The target is the ferrichrome receptor FcuA from Enterobacteriaceae.

Target sequence: MARFYAVLGAEYDIKPVEGLTATARVNHTGSQYADAANTKKLDSYTTLDLGVRYRMRLNADGNEMVWRAGVTNVTNEKYWSGVDDSGTYLSVGDPRTVRVSMSYDF

Starting binder sequence: RRRLVIRLEGHQDDGVDYLHASAFYYDPDSGSPVPIEPFRLAGRPPRRRRRRVARRVRRRLLRFVRRVLRAA

Structure prediction before any mutation:
Amino acid sequence: MARFYAVLGAEYDIKPVEGLTATARVNHTGSQYADAANTKKLDSYTTLDLGVRYRMRLNADGNEMVWRAGVTNVTNEKYWSGVDDSGTYLSVGDPRTVRVSMSYDF
Amino acid sequence: RRRLVIRLEGHQDDGVDYLHASAFYYDPDSGSPVPIEPFRLAGRPPRRRRRRVARRVRRRLLRFVRRVLRAA
């Protein structure tokens, strides 16, 4: 059974600082029946993610570093993320999570 | 173009601390990304051990970063 999934995202360039962007994303996953007879239902859920991205071009040769920091599921929504094919085992949705990453091209 | 990525992720949920670090290095001449062995911690240390645990985590993270740089 396919669940409905919708995402609304926004980015805002923070113009005083070149390369700095604030990000926000709202994720919605629709309800899903856990069994073939449609008698058990996983509730829909909505999560909010917030973050920043900072892009640095280090030289003219295309060496570029990108920093990302953010929080997924800012409101710490509790939810079931899925169910196996038999309808027996439920997956626990991720809690509020802090992420930091660095990517460097050279 | 070569690419190095390092990721850190962490959360607390119902009294359980979680920290995960991973990285990969991609060199197009090799044709495949080279994953670096991740390290992961789960659980909440007792308060009396938090400084020792923090030093151990820092040491493991630094060793992880050095492995990534040597692979590059």

All structures here are computed, and every change in binding is a prediction rather than a measurement.

## Trial 1: P28R

P28R, in a binder loop, is predicted to impair binding. P28 has no consistent contact with the target, yet with arginine there the binder can no longer be placed reliably. No lost contact explains this; exchanging a rigid proline for a flexible, charged residue may matter indirectly in this sequence. The starting design remains the parent sequence.

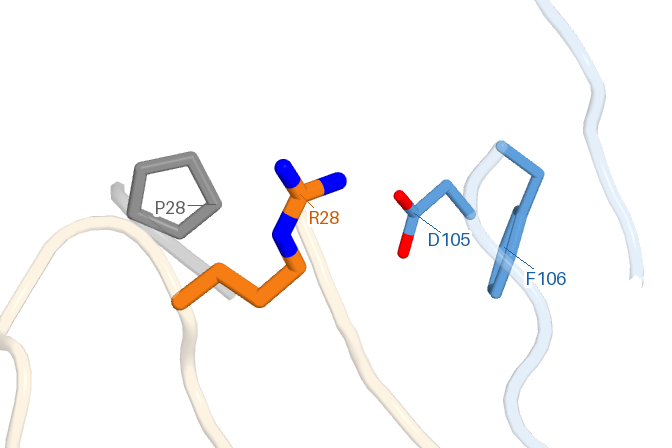
P28R near target D105 and F106, with the variant laid onto the earlier pose, the old side chain in gray, the new one in orange and the target in blue. In every panel, a dashed line is a polar contact in that particular model; the text counts only contacts that most of the models share.

## Trial 2: L4Q

With L4Q, predicted affinity falls. L4 lies in the binder's first strand and hydrogen bonds, backbone to backbone, with target Y104. Glutamine could make the same bond, but the variant's binding mode is uncertain. That points to the side chain, and suggests that a hydrophobic residue suits this spot near target M102, Y104 and F106. The mutation is dropped.

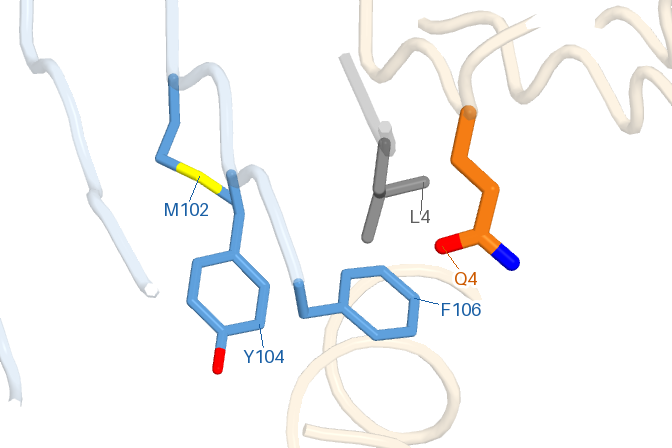
L4Q near target M102, Y104 and F106, with the variant laid onto the earlier pose.

## Trial 3: R51L

R51L ranks worse and is discarded. R51 sits in the binder's helix without any persistent target contact, and the leucine variant has no well-defined position on the target. The contacts give no reason, though replacing a charge with a hydrophobic group could affect the binder's own fold.

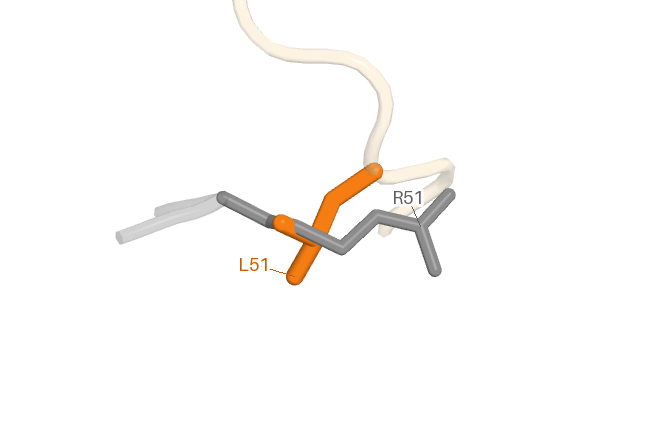
R51L, with the variant laid onto the earlier pose and no target residue near enough to draw.

## Trial 4: L8Q and D13N

L8Q and D13N together are inferior by the score. In the parent sequence, both are in the first strand: L8 pairs through its backbone with target V100, while D13 forms a salt bridge to target K78 and rests against P95. The variant does not dock convincingly. A polar glutamine may be a poor neighbor for V100, but the two mutations cannot be separated here, and neither is kept.

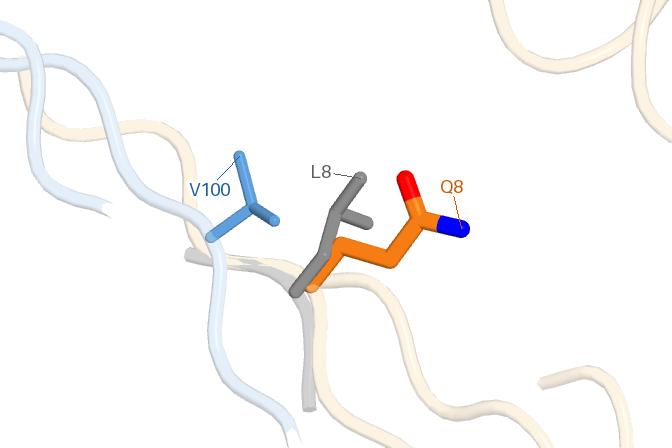
L8Q beside target V100.

## Trial 5: R2K

R2K leaves predicted affinity essentially unchanged. Like the arginine, K2 makes a backbone hydrogen bond with target F106 and lies against that residue. Both side chains are long, flexible and positive, so the guanidinium group itself seems dispensable. The parent sequence keeps R2.

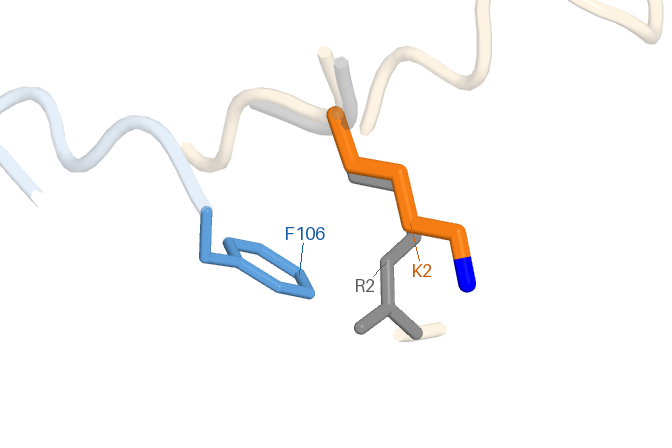
R2K beside target F106.

## Trial 6: R1K

R1K ranks about level with the parent sequence. At the binder's N-terminus, R1 hydrogen bonds to the backbone of target D61 and touches G62. Lysine preserves both interactions, and adds a hydrogen bond to N63 and a contact with F106. These extras bring no clear gain, perhaps because a chain end is mobile, and R1 stays.

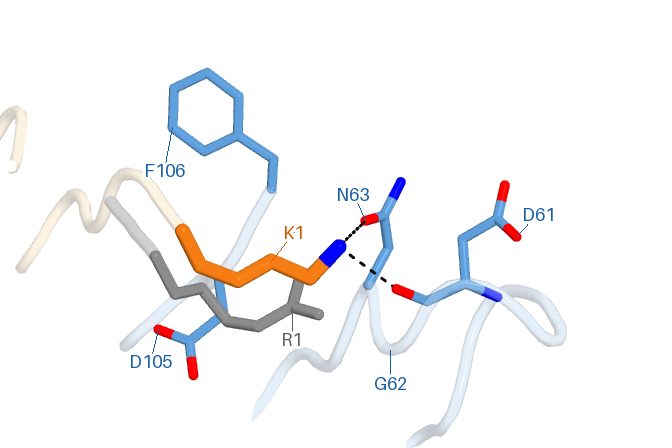
R1K with target D61, G62, N63, D105 and F106.

## Trial 7: V68A

V68A is predicted to improve binding. The position is near the end of the binder's helix, and neither valine nor alanine maintains contact with the target, so the interface does not explain the gain. Alanine favors helices more than β-branched valine does, and may steady the fold behind the binding strand. This variant becomes the parent sequence.

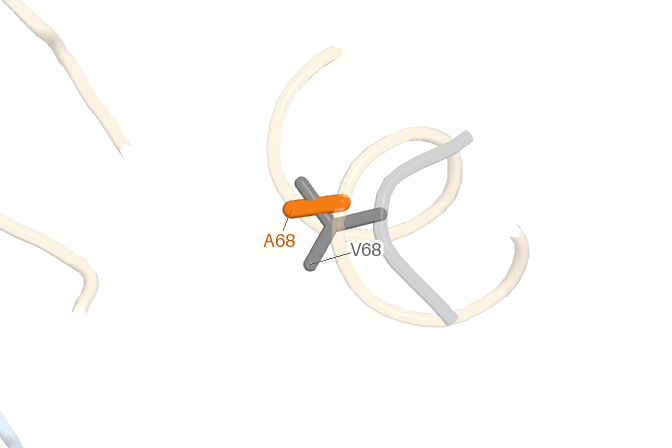
V68A, with no target residue near enough to draw.

## Trial 8: R1N

Predicted binding hardly moves with R1N. The shorter asparagine gives up the hydrogen bond to target D61, bonds instead to the backbone of G62, and leans on F106. Farther along, binder E9 loses touch with target T97, and binder D13 with P95. Position 1 apparently needs neither a charge nor one particular partner. The mutation is not carried forward.

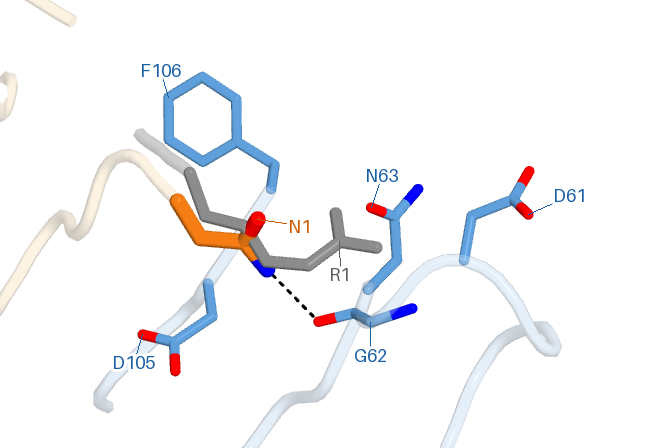
R1N with target D61, G62, N63, D105 and F106.

## Trial 9: E9L

E9L is neither superior nor inferior by the score. E9, in the first strand, lies across target T97 and R99 and forms a salt bridge with the latter. Leucine covers the same two residues without the salt bridge, and binder D13 slips off target P95. The charge pair seems to add little, as is common when such a pair is exposed to water. E9 is retained.

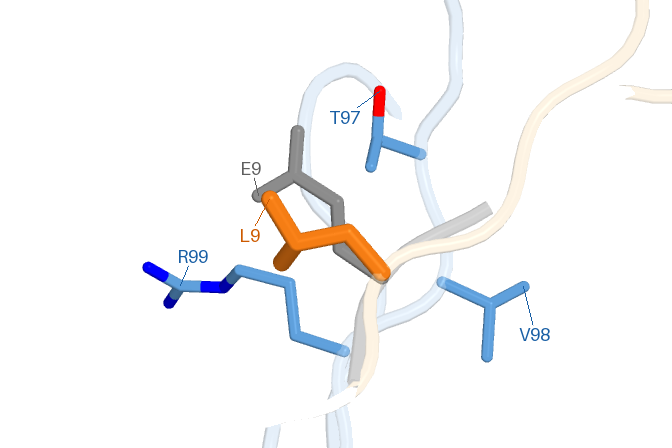
E9L with target T97, V98 and R99.

## Trial 10: L4P and R7N

Predicted affinity falls steeply when L4P is combined with R7N. Beforehand, L4 pairs with target Y104, and R7 touches target S101 while sitting near the positive charge of R99. Afterward there is no dependable model of the complex. Proline lacks the amide hydrogen needed for strand pairing and distorts β-strands, making L4P the likelier cause, although this trial does not isolate it. The parent sequence stands.

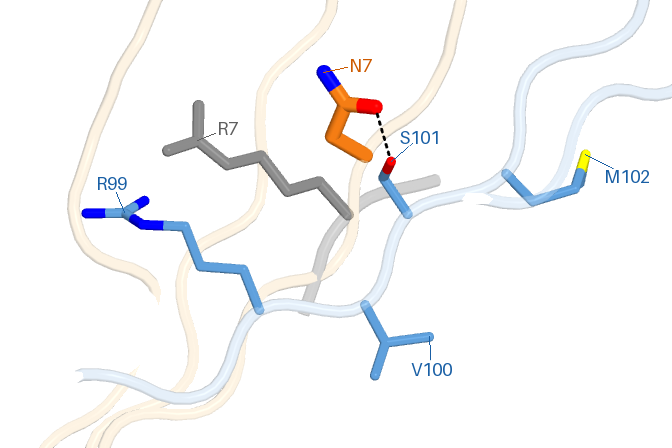
R7N with target R99, V100, S101 and M102.

## Trial 11: G10P and Y25F

The pair G10P and Y25F ranks far worse. G10 hydrogen bonds through its backbone with target V98, and Y25, on the binder's second strand, rests against target F106. The variant's placement is too uncertain to assign new contacts. Phenylalanine keeps the aromatic ring and loses only a hydroxyl, whereas proline removes a backbone donor, so I suspect G10P without being able to clear Y25F. Both are dropped.

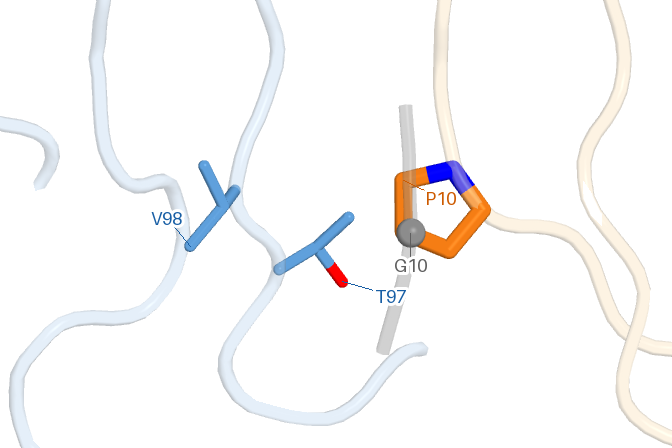
G10P beside target T97 and V98.

## Trial 12: R7N and L8V

With R7N and L8V, predicted affinity rises. N7 only grazes target V100 and S101, giving up the closer contact that arginine has with S101, but it also removes a positive charge from beside target R99. V8 keeps the backbone hydrogen bond to V100, remains hydrophobic and has a strong preference for β-strands.

Less repulsion, a better-formed strand or both could account for the gain. Since R7N is tolerated here, L4P looks more responsible for trial 10. Both mutations enter the parent sequence.

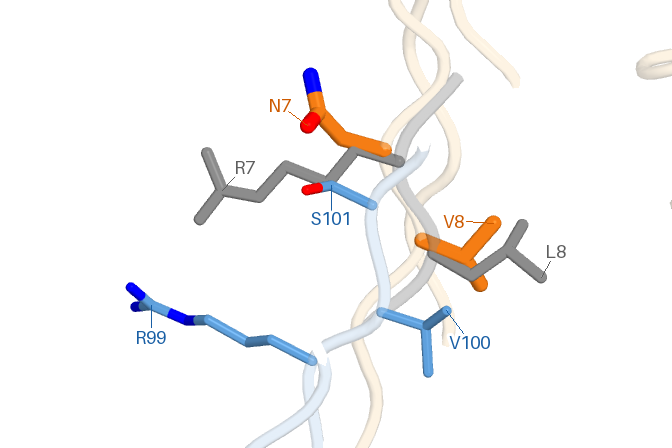
L8V and R7N with target R99, V100 and S101.

## Trial 13: L4A and D13E

L4A with D13E is predicted to impair binding severely. The parent sequence has L4 paired with target Y104 and D13 engaging K78 and P95; the variant yields no trustworthy arrangement. Glutamate preserves the charge at position 13, while alanine removes most of the side chain at position 4. Taken with L4Q, this suggests a need for hydrophobic bulk there, though the longer glutamate may contribute. Neither mutation is kept.

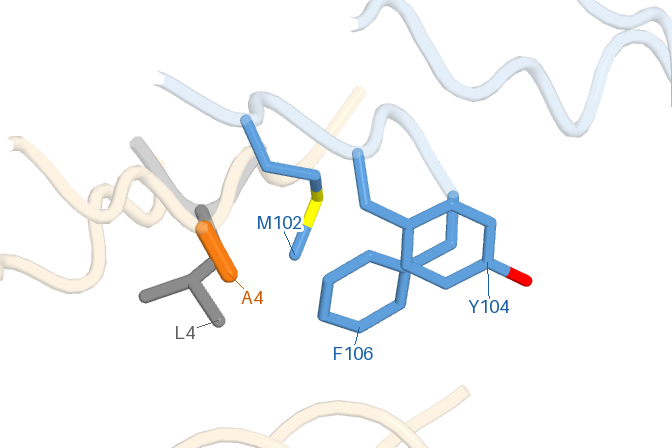
L4A near target M102, Y104 and F106.

## Trial 14: D13R

D13R is superior by the score. Reversing the charge sacrifices the salt bridge to target K78, but arginine stays against P95 and hydrogen bonds to the backbone of G93. Its length and hydrogen bond donors plausibly suit this target loop, where a backbone carbonyl can serve as an acceptor. The K78 salt bridge is evidently not required in the model, and D13R joins the parent sequence.

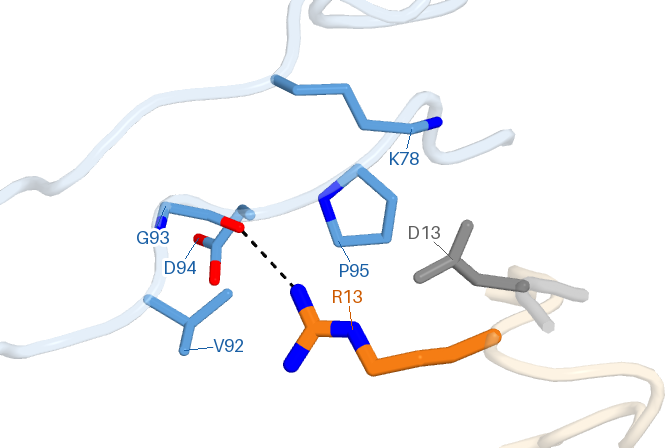
D13R with target K78, V92, G93, D94 and P95.

## Trial 15: P28R

P28R, now on the current parent sequence, makes no appreciable difference to predicted affinity. Where proline has no lasting contact, arginine reaches target D105 and forms a salt bridge. Meanwhile binder V5 loses its contact with target S103, and binder Y25 with F106, which may offset the new interaction. The contrast with trial 1 shows that a mutation's effect can depend on the surrounding sequence. P28 stays.

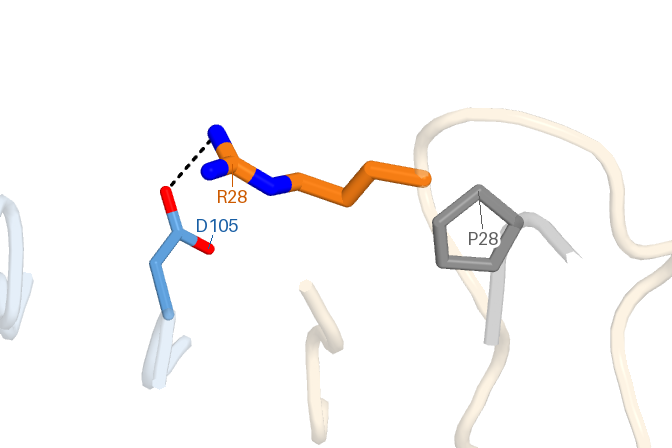
P28R beside target D105, with the old binder laid onto the new pose.

## Trial 16: R1Q and E9K

Together, R1Q and E9K rank about the same as the parent sequence. Q1 trades contacts with target D61, G62 and N63 for a hydrogen bond to the backbone of F106. K9 still lies over target T97 and R99, but puts a positive charge where the salt bridge to R99 was. Compensation between the two is possible, though the earlier single mutations suggest that both positions are simply permissive. Neither is adopted.

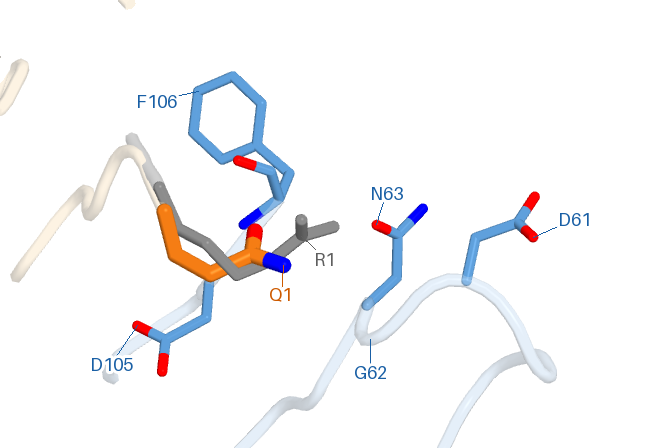
R1Q with target D61, G62, N63, D105 and F106.

## Trial 17: R2H

R2H brings a large fall in predicted affinity. H2 retains both the backbone hydrogen bond and the contact with target F106, and the only contact lost is between binder Y25 and F106. That contact also disappears in trial 15 with no net cost, so the contacts do not fully explain the result. Since lysine is tolerated, position 2 may need length or positive charge that a short, mostly neutral histidine cannot supply. R2 remains.

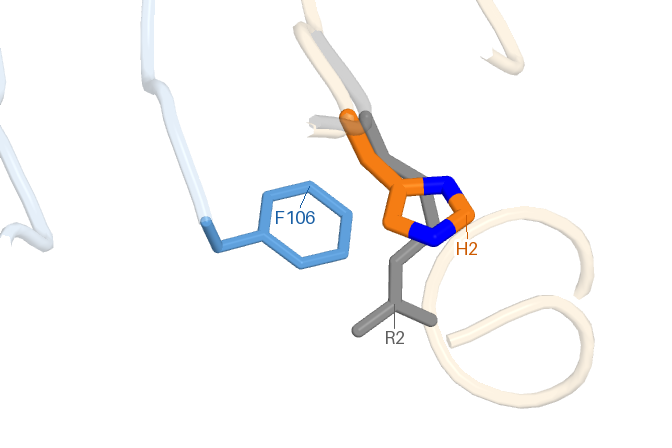
R2H beside target F106.

## Trial 18: Q12E

Q12E is about neutral for predicted binding. Q12, in the first strand, only brushes target P95; glutamate brushes P95 and R96 without forming a salt bridge to the arginine. The side chain is probably too peripheral for the added charge to count, and the parent sequence is unchanged.

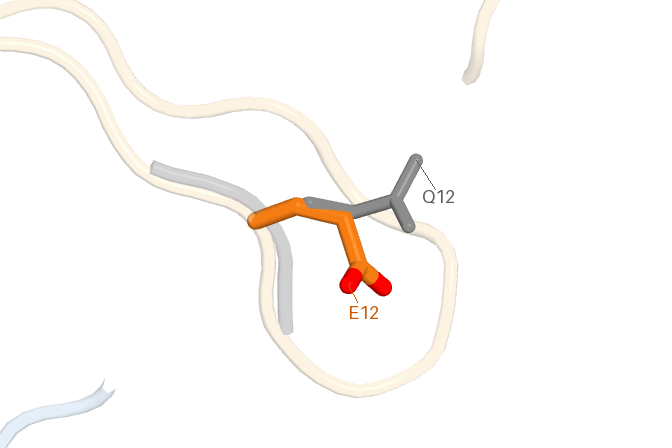
Q12E, with no target residue near enough to draw.

## The best design and what the target wants

The best design is the one from trial 14, carrying R7N, L8V, D13R and V68A. It ranks far better than the start, and its interface is predicted with confidence.

Final binder sequence: RRRLVINVEGHQRDGVDYLHASAFYYDPDSGSPVPIEPFRLAGRPPRRRRRRVARRVRRRLLRFVRRALRAA

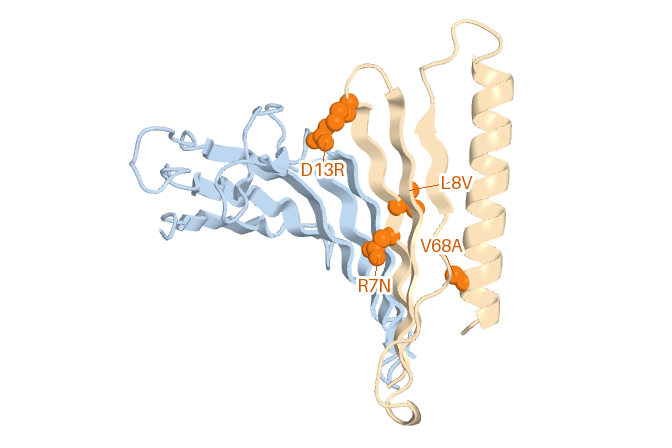
The whole final complex, with the target in pale blue, the binder in pale orange and the side chains that differ from the start as orange spheres.

The predictions favor a binder that extends the target's sheet with an antiparallel strand. Binder positions 2, 4, 6, 8 and 10 carry the interface, pairing through their backbones with target F106, Y104, M102, V100 and V98. Position 2 does best with a long, positive side chain, arginine or lysine, and position 4 with leucine. The best design continues with hydrophobic I6, which also lies against target M102, then V8 and G10.

On the strand's other face, neutral asparagine at position 7 is favored in combination with V8. Arginine is preferred to aspartate at position 13, by target G93 and P95, and alanine to valine at position 68 in the helix. Positions 1, 9 and 12 tolerate the substitutions tried, and extra contacts or salt bridges do not guarantee better predicted binding. Binder R3, V5, H11 and Y25 touch target D105, S103, P95 with T97, and F106 respectively, but none is tested on its own.

The predictions argue against histidine at position 2, glutamine at 4 and leucine at 51. With less certainty, because these come only in paired mutations, they also disfavor proline within the pairing strand, alanine at 4 and glutamine at 8.